Designing a small binder for ribosome-binding factor A

Ribosome-binding factor A helps bacteria mature their small ribosomal subunit, and our target comes from Rhodothermus. The site spans two helical stretches and nearby strands and loops, mixing hydrophobic patches with polar and charged side chains.

The target sequence: MSSSIRVQRVGSLLKRELADILQFEFGDQLPPMTTVTDVQPTRDLSIAKVYVSIYGTPEQKRAAFRRLQELTPQIRAALAQRIRYQLRFMPELRFVLDETLERAQRVEELLARIREERSRREDQSS

The starting binder, which is 90 residues long and meets the target with its first and third helices: DKELIEEIKGVLRRFLNVLKSKHEMVKRRYEHDGGKNKEAKRMLEQIKKDMAKIKEAIKNGKTFEELEKTLKDQNKALRGLAETMSILLQ

Here is the predicted structure of the unmutated complex.
């Protein structure tokens, strides 16, 4: 089996199990919109980057992300119990914030400014 | 502006990924609760419609105005989903 296919299969397994763990075992300790959006293991499977989407103000996100990092040992232990017959070694988990919503907000703000400039130019130059 | 249009489409592709993950989360809760929560079912249907709109905009969107409208609509939809999911997932 090629290592790329193995890494993809491990990523999919970890994503499915982590999504369930965060939602049902730690859901009362995290914001309800905390969602696993991707899991990217390294090629040697020693580390898995876990991308999470957290909805809220920047302060709320930082607090929730800090809480998530504090819970990492317990989350890793729960994951290890679920997958101990499928992987010989348990990767280190590194949580990473998914910033898609922030990027979308910045693009939306830019588009609004462009639209206003175009409207002003059309009104003033005609 | 082709560069701006491609940037918007890039953001829409990232939205699509986030919506797929939210759909899976709501679906797991819906099935976990026995498949009877009408609000969760409406959410699943709405997320699928939003994903279809994003896919169409990525494939066929050619104007700044079409893509801007889609982005604004999807930002609002995701904020509304967050509020509803907060209530549903308590």
């Amino acid at each position: 089996m090629s290592s790329s296919i193995r890494v993809q299969r491990v990523g999919s397994l970890l994503k499915r199990e982590l999504a369930d763990i965060l939602q049902f075992e730690f859901g009362d300790q995290l914001p309800p919109m905390t969602t696993v959006t991707d899991v990217q293991p390294t090629r040697d499977l020693s580390i898995a980057k876990v991308y999470v989407s957290i909805y809220g103000t920047p302060e709320q996100k930082r607090a929730a992300f800090r809480r998530l990092q504090e819970l990492t040992p317990q989350i890793r232990a729960a994951l290890a119990q679920r997958i101990r017959y499928q992987l010989r070694f348990m990767p280190e988990l590194r949580f990473v914030l998914d910033e898609t919503l922030e990027r979308a907000q910045r693009v939306e703000e830019l588009l609004a400014r462009i639209r206003e400039e175009r409207s002003r130019r059309e009104d003033q130059s005609s | 502006d082709k560069e701006l249009i491609e940037e918007i489409k890039g953001v829409l592709r990232r939205f699509l990924n986030v919506l797929k993950s939210k759909h899976e989360m709501v679906k797991r809760r819906y099935e976990h609760d026995g498949g009877k929560n009408k609000e969760a079912k409406r959410m699943l249907e709405q997320i699928k419609k939003d994903m279809a709109k994003i896919k169409e905009a990525i494939k066929n969107g050619k104007t700044f105005e079409e893509l801007e409208k889609t982005l604004k609509d999807q930002n609002k939809a995701l904020r509304g989903l967050a509020e509803t999911m907060s209530i549903l997932l308590q």

All structures and binding outcomes here are computed, not measured. Each mutant is made from and compared with the best design so far, called the reference.

Might E7M with R28Y bind more poorly? In the binder's first helix, E7 grazes target V107 and R28 rests on target F24. No, predicted binding is similar, so the reference stays. M7 reaches target V107 and L110, and Y28 holds onto F24, but binder H32 loses that ring. The gains and losses may cancel.

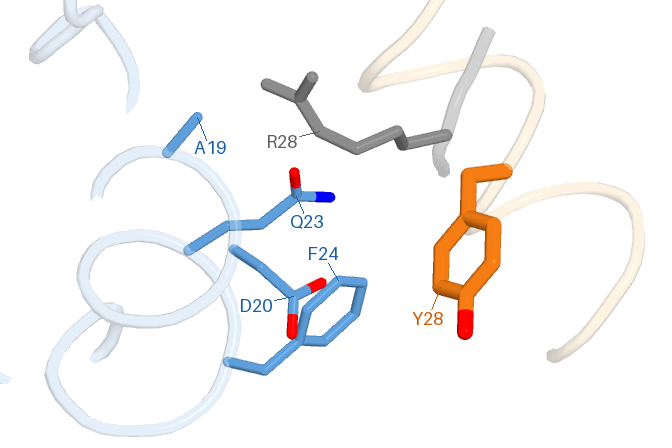
R28Y, with the old side chain gray, the new one orange, and target A19, D20, Q23 and F24 blue. Here and below, any dashes link polar atoms that lie close in one sampled model; some don't hold up in repeat predictions, and the text doesn't count them.

What do H32R and R79Q do to affinity? Binder H32 lies against target F24, while R79, in the third helix, touches target Y55 and hydrogen bonds to Q105. Together they lower predicted affinity. The mutant cannot be placed reliably on the target, so contacts offer no explanation.

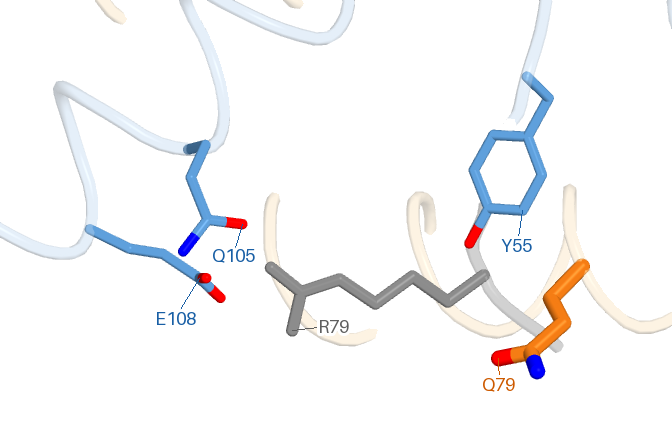
R79Q beside target Y55, Q105 and E108.

How should R28E with S86V compare with the reference, where these positions touch target F24 and P32, respectively? Binding is likely impaired, and no dependable bound arrangement emerges. A negative charge near target D20 could be unfavorable, but neither replacement is tested alone.

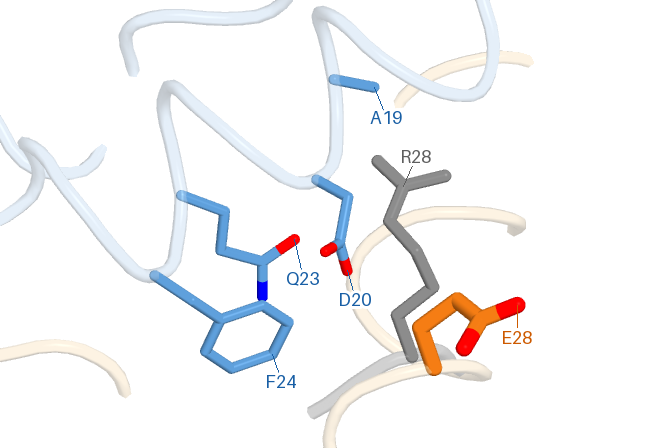
R28E, overlaid on the earlier design's pose, with target A19, D20, Q23 and F24.

Might R29M with R79I weaken binding? Binder R29 skims target Q23 and F24, and R79 engages target Y55 and Q105. Yes, poorer binding is expected. The mutant's placement is uncertain, though the loss of R79 is again a suspect.

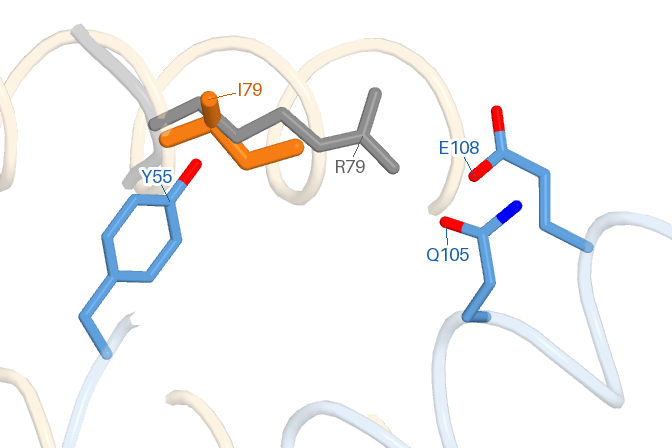
R79I, overlaid on the earlier design's pose, with target Y55, Q105 and E108.

What happens to affinity when S21N replaces a first-helix serine lying against target T37? The prediction is about unchanged, and the serine stays. N21 hydrogen bonds to target K15, while binder K22 trades its bonds to target M33 and T35 for Q23 and P32. This looks like an even exchange.

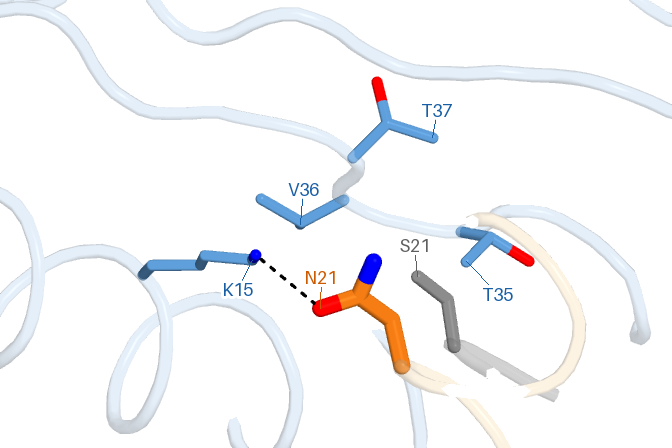
S21N near target K15, T35, V36 and T37.

How should R28P fare, replacing the arginine on target F24? Binding is likely impaired relative to the reference. There is no trustworthy complex to inspect, but proline lacks a backbone hydrogen bond donor and may disrupt the first helix.

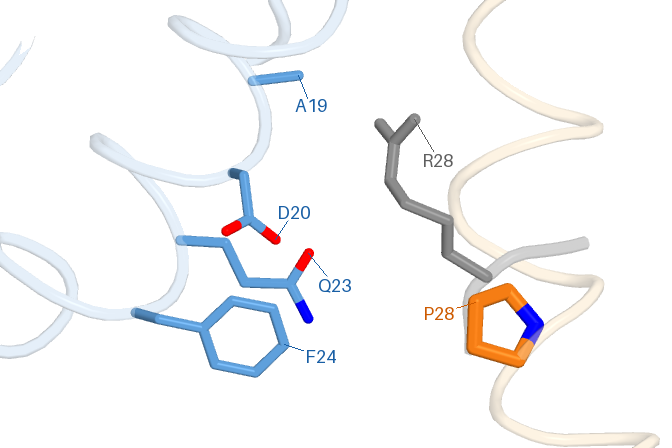
R28P with target A19, D20, Q23 and F24.

Might K22Y bind more poorly? This first-helix lysine touches target M33 and T35, hydrogen bonding to T35 and the M33 backbone. No, it is predicted to bind far better, and becomes the reference. Y22 packs against both residues without those bonds. Binder S21 gains a hydrogen bond to T35, and binder M25 reaches M33. A broad ring probably suits this partly hydrophobic patch better than a flexible, charged chain.

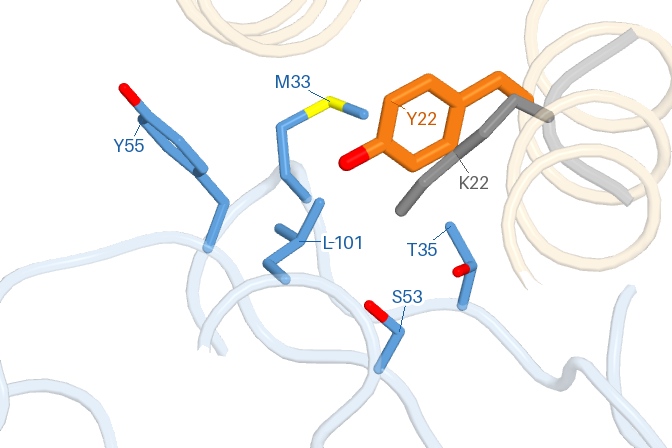
K22Y among target M33, T35, S53, Y55 and L101.

What does E7P do to affinity? In the new reference, binder E7 forms a salt bridge with target R103. The replacement lowers predicted affinity. P7 makes no lasting target contact, and both the missing charge pair and strain in the helix may contribute.

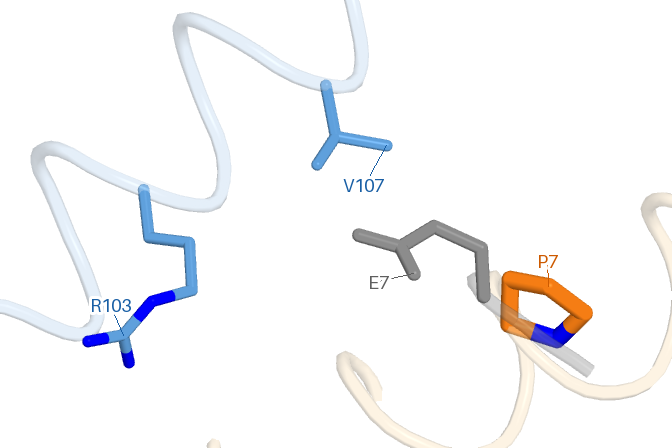
E7P near target R103 and V107.

What is expected of R79L? Binder R79 now lies on target Y55 and hydrogen bonds to the L101 backbone. Predicted binding is greatly impaired. L79 touches L101 but keeps neither original interaction, and binder N75 loses its bond to target Q105. Arginine's reach and polar tip seem more useful here than a short hydrophobic group.

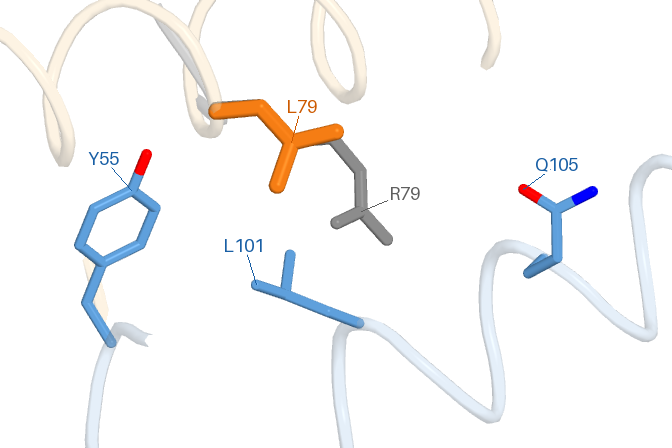
R79L with target Y55, L101 and Q105.

Might S86F weaken binding? This serine, late in the third helix, only brushes target P32 and M33. Yes, poorer binding is expected. F86 packs against both, but target Y55 loses its contact with binder R79 and its hydrogen bond to binder E83. Accommodating the ring may cost more than it returns.

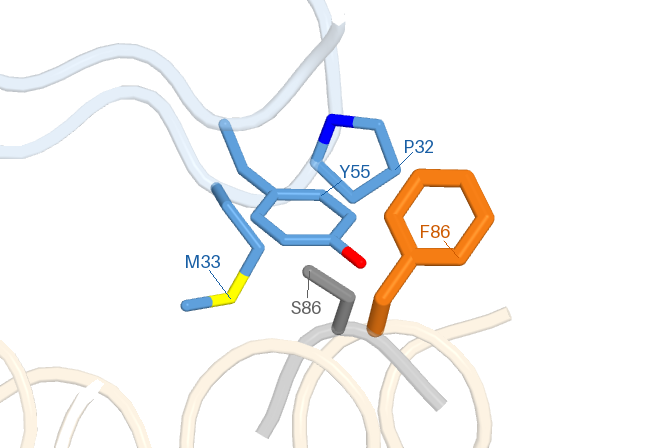
S86F beside target P32, M33 and Y55.

What does A82Y, replacing a third-helix alanine against target Y55, do to affinity? It sharply lowers the predicted affinity. Y82 touches target M33, Y55 and L101 and hydrogen bonds to S53, yet binder S21 and E83 lose their bonds to target T35 and Y55. The bulky ring may wedge apart surfaces that alanine lets close.

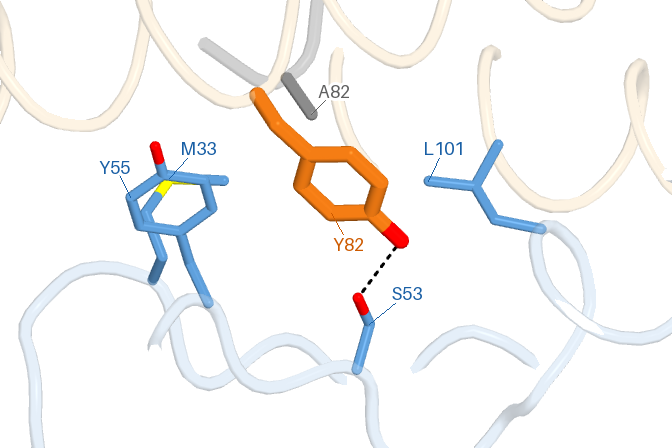
A82Y among target M33, S53, Y55 and L101.

How should R79L with S86M compare with the reference? The arginine engages target Y55 and L101, and the serine grazes target P32 and M33. Binding is likely impaired. Both new side chains touch Y55, and M86 also meets M33. The drop is milder than with R79L alone, suggesting that methionine partly compensates.

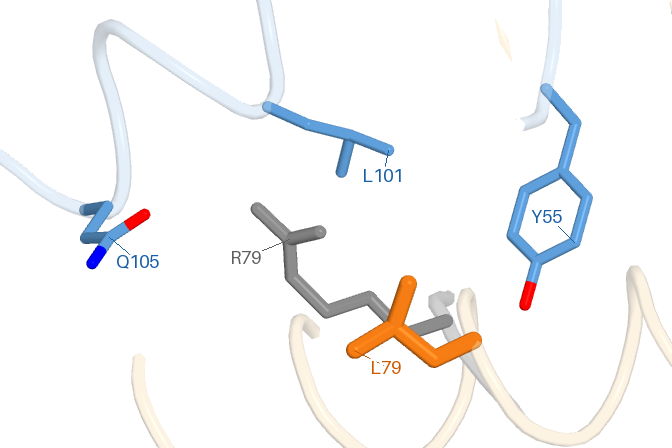
R79L beside target Y55, L101 and Q105.

Might E68D bind more poorly? This third-helix glutamate rests on target L111 and forms a salt bridge with R115. Yes, weaker binding is predicted. D68 keeps the bridge but leaves L111 and sits near the negative target E108. Lost packing and charge repulsion are plausible causes.

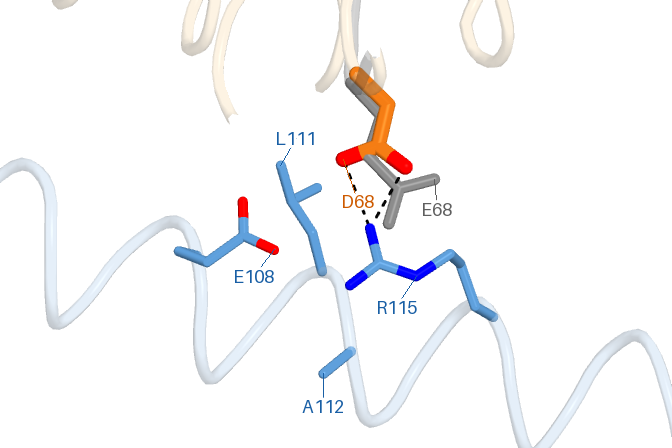
E68D with target E108, L111, A112 and R115.

What do S21D and Y22F do to affinity? Binder S21 hydrogen bonds to target T35 and touches T37, while Y22 covers target M33 and T35. Predicted affinity falls steeply. D21 makes only glancing contacts, and F22 retains M33 alone. The hold on T35 probably matters, but the added charge and missing tyrosine hydroxyl cannot be judged separately.

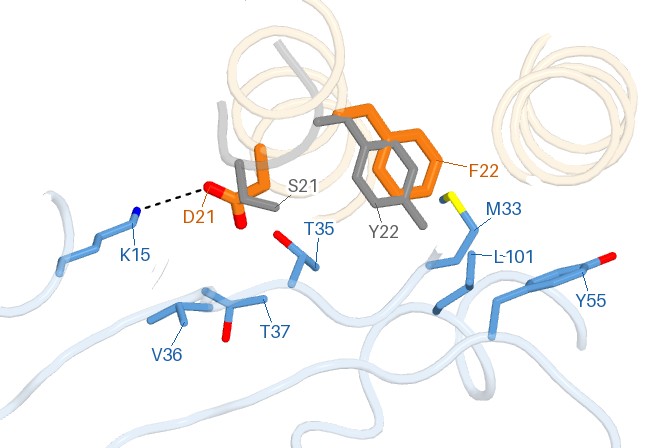
S21D and Y22F near target K15, M33, T35 and T37.

What is the outlook for R29Q, at a first-helix position that scarcely reaches target Q23 and F24? Binding is likely improved, and this mutant becomes the reference. Q29 hydrogen bonds to Q23, and binder N17 gains a bond to the target's T37 backbone. The shorter, neutral amide seems better placed to pair with Q23.

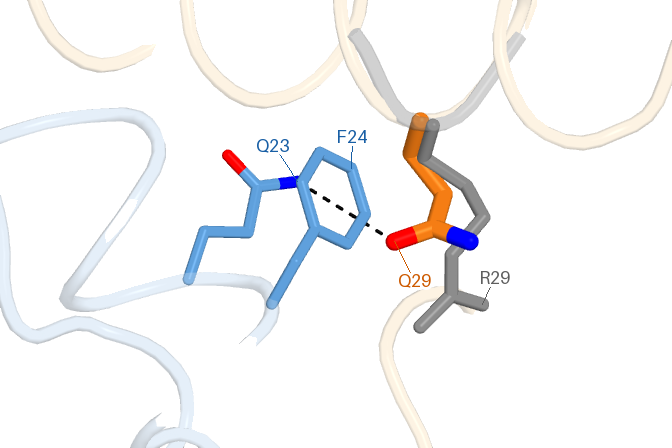
R29Q beside target Q23 and F24.

Might R28L with H32V weaken binding? Binder R28 spans target A19, D20 and F24 and hydrogen bonds to Q23, while binder H32 touches F24. Yes, much poorer binding is expected. Both replacements still meet F24, but L28 gives up A19 and the Q23 bond. Small hydrophobic groups may cover this partly polar helix less well.

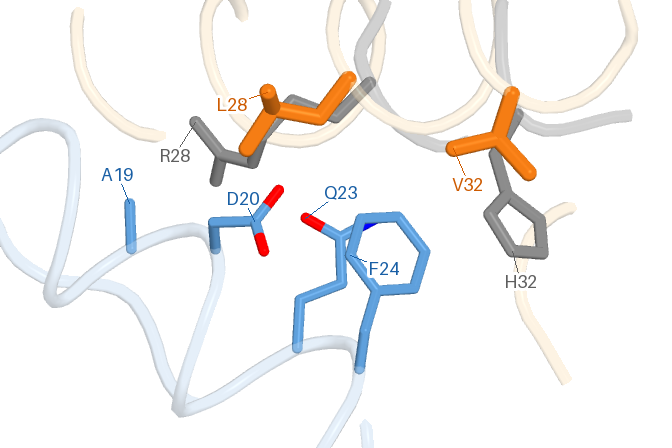
R28L and H32V with target A19, D20, Q23 and F24.

What do H32Y and M85Y do to affinity? The first-helix histidine touches target F24, and the third-helix methionine touches target M33. Together they raise predicted affinity, and both are kept. Y32 stays on F24, while Y85 covers target P32 as well as M33. Aromatic rings often pack well against proline, which may help, though neither replacement can take sole credit.

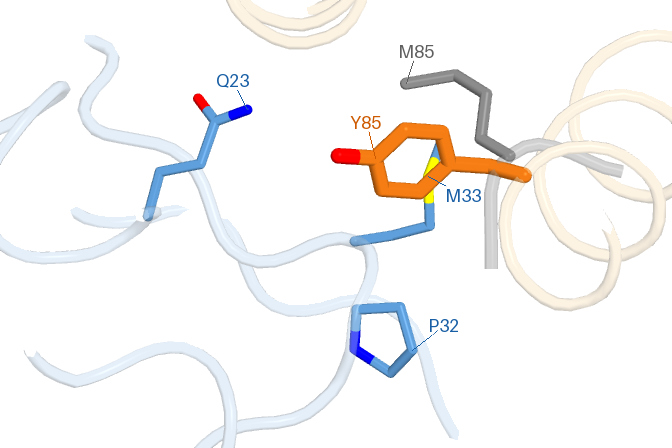
M85Y near target Q23, P32 and M33.

The best design carries K22Y, R29Q, H32Y and M85Y. Its interface is modelled with confidence, and it is predicted to bind far better than the start.

Its sequence: DKELIEEIKGVLRRFLNVLKSYHEMVKRQYEYDGGKNKEAKRMLEQIKKDMAKIKEAIKNGKTFEELEKTLKDQNKALRGLAETYSILLQ

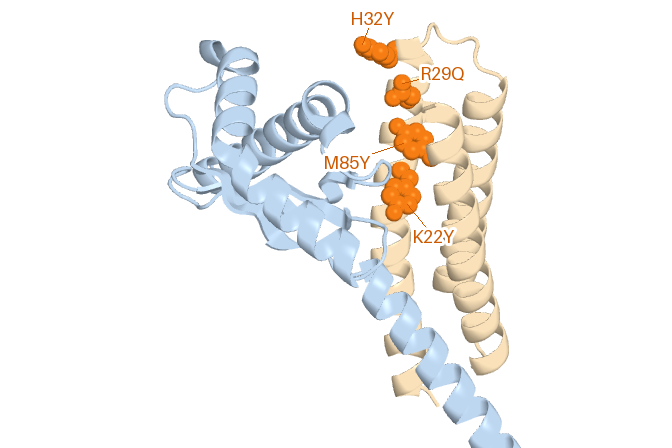
The final complex, with the target pale blue, the binder pale orange and side chains that differ from the start as orange spheres.

The predictions favor aromatic coverage of the target's P32, M33 and T35 patch, most clearly by tyrosine at binder position 22, with serine at 21 bonding to T35. Tyrosines at 32 and 85 are favored as a pair. Around target Q23 and F24, the preference is for binder R28 and Q29, which supply hydrogen bonds alongside the packing.

Along the target helix from T100 to R115, hydrophobic binder residues L4, I8, V11, F15, V18, F64, L71 and L78 carry much of the modelled contact, though none is varied here. The predictions favor glutamate over aspartate at 68, a small residue at 82, and arginine at 79, although the final contacts do not explain that last preference. They disfavor proline at 7 or 28 and bulky rings at 82 or 86, where new contacts come at the expense of existing ones.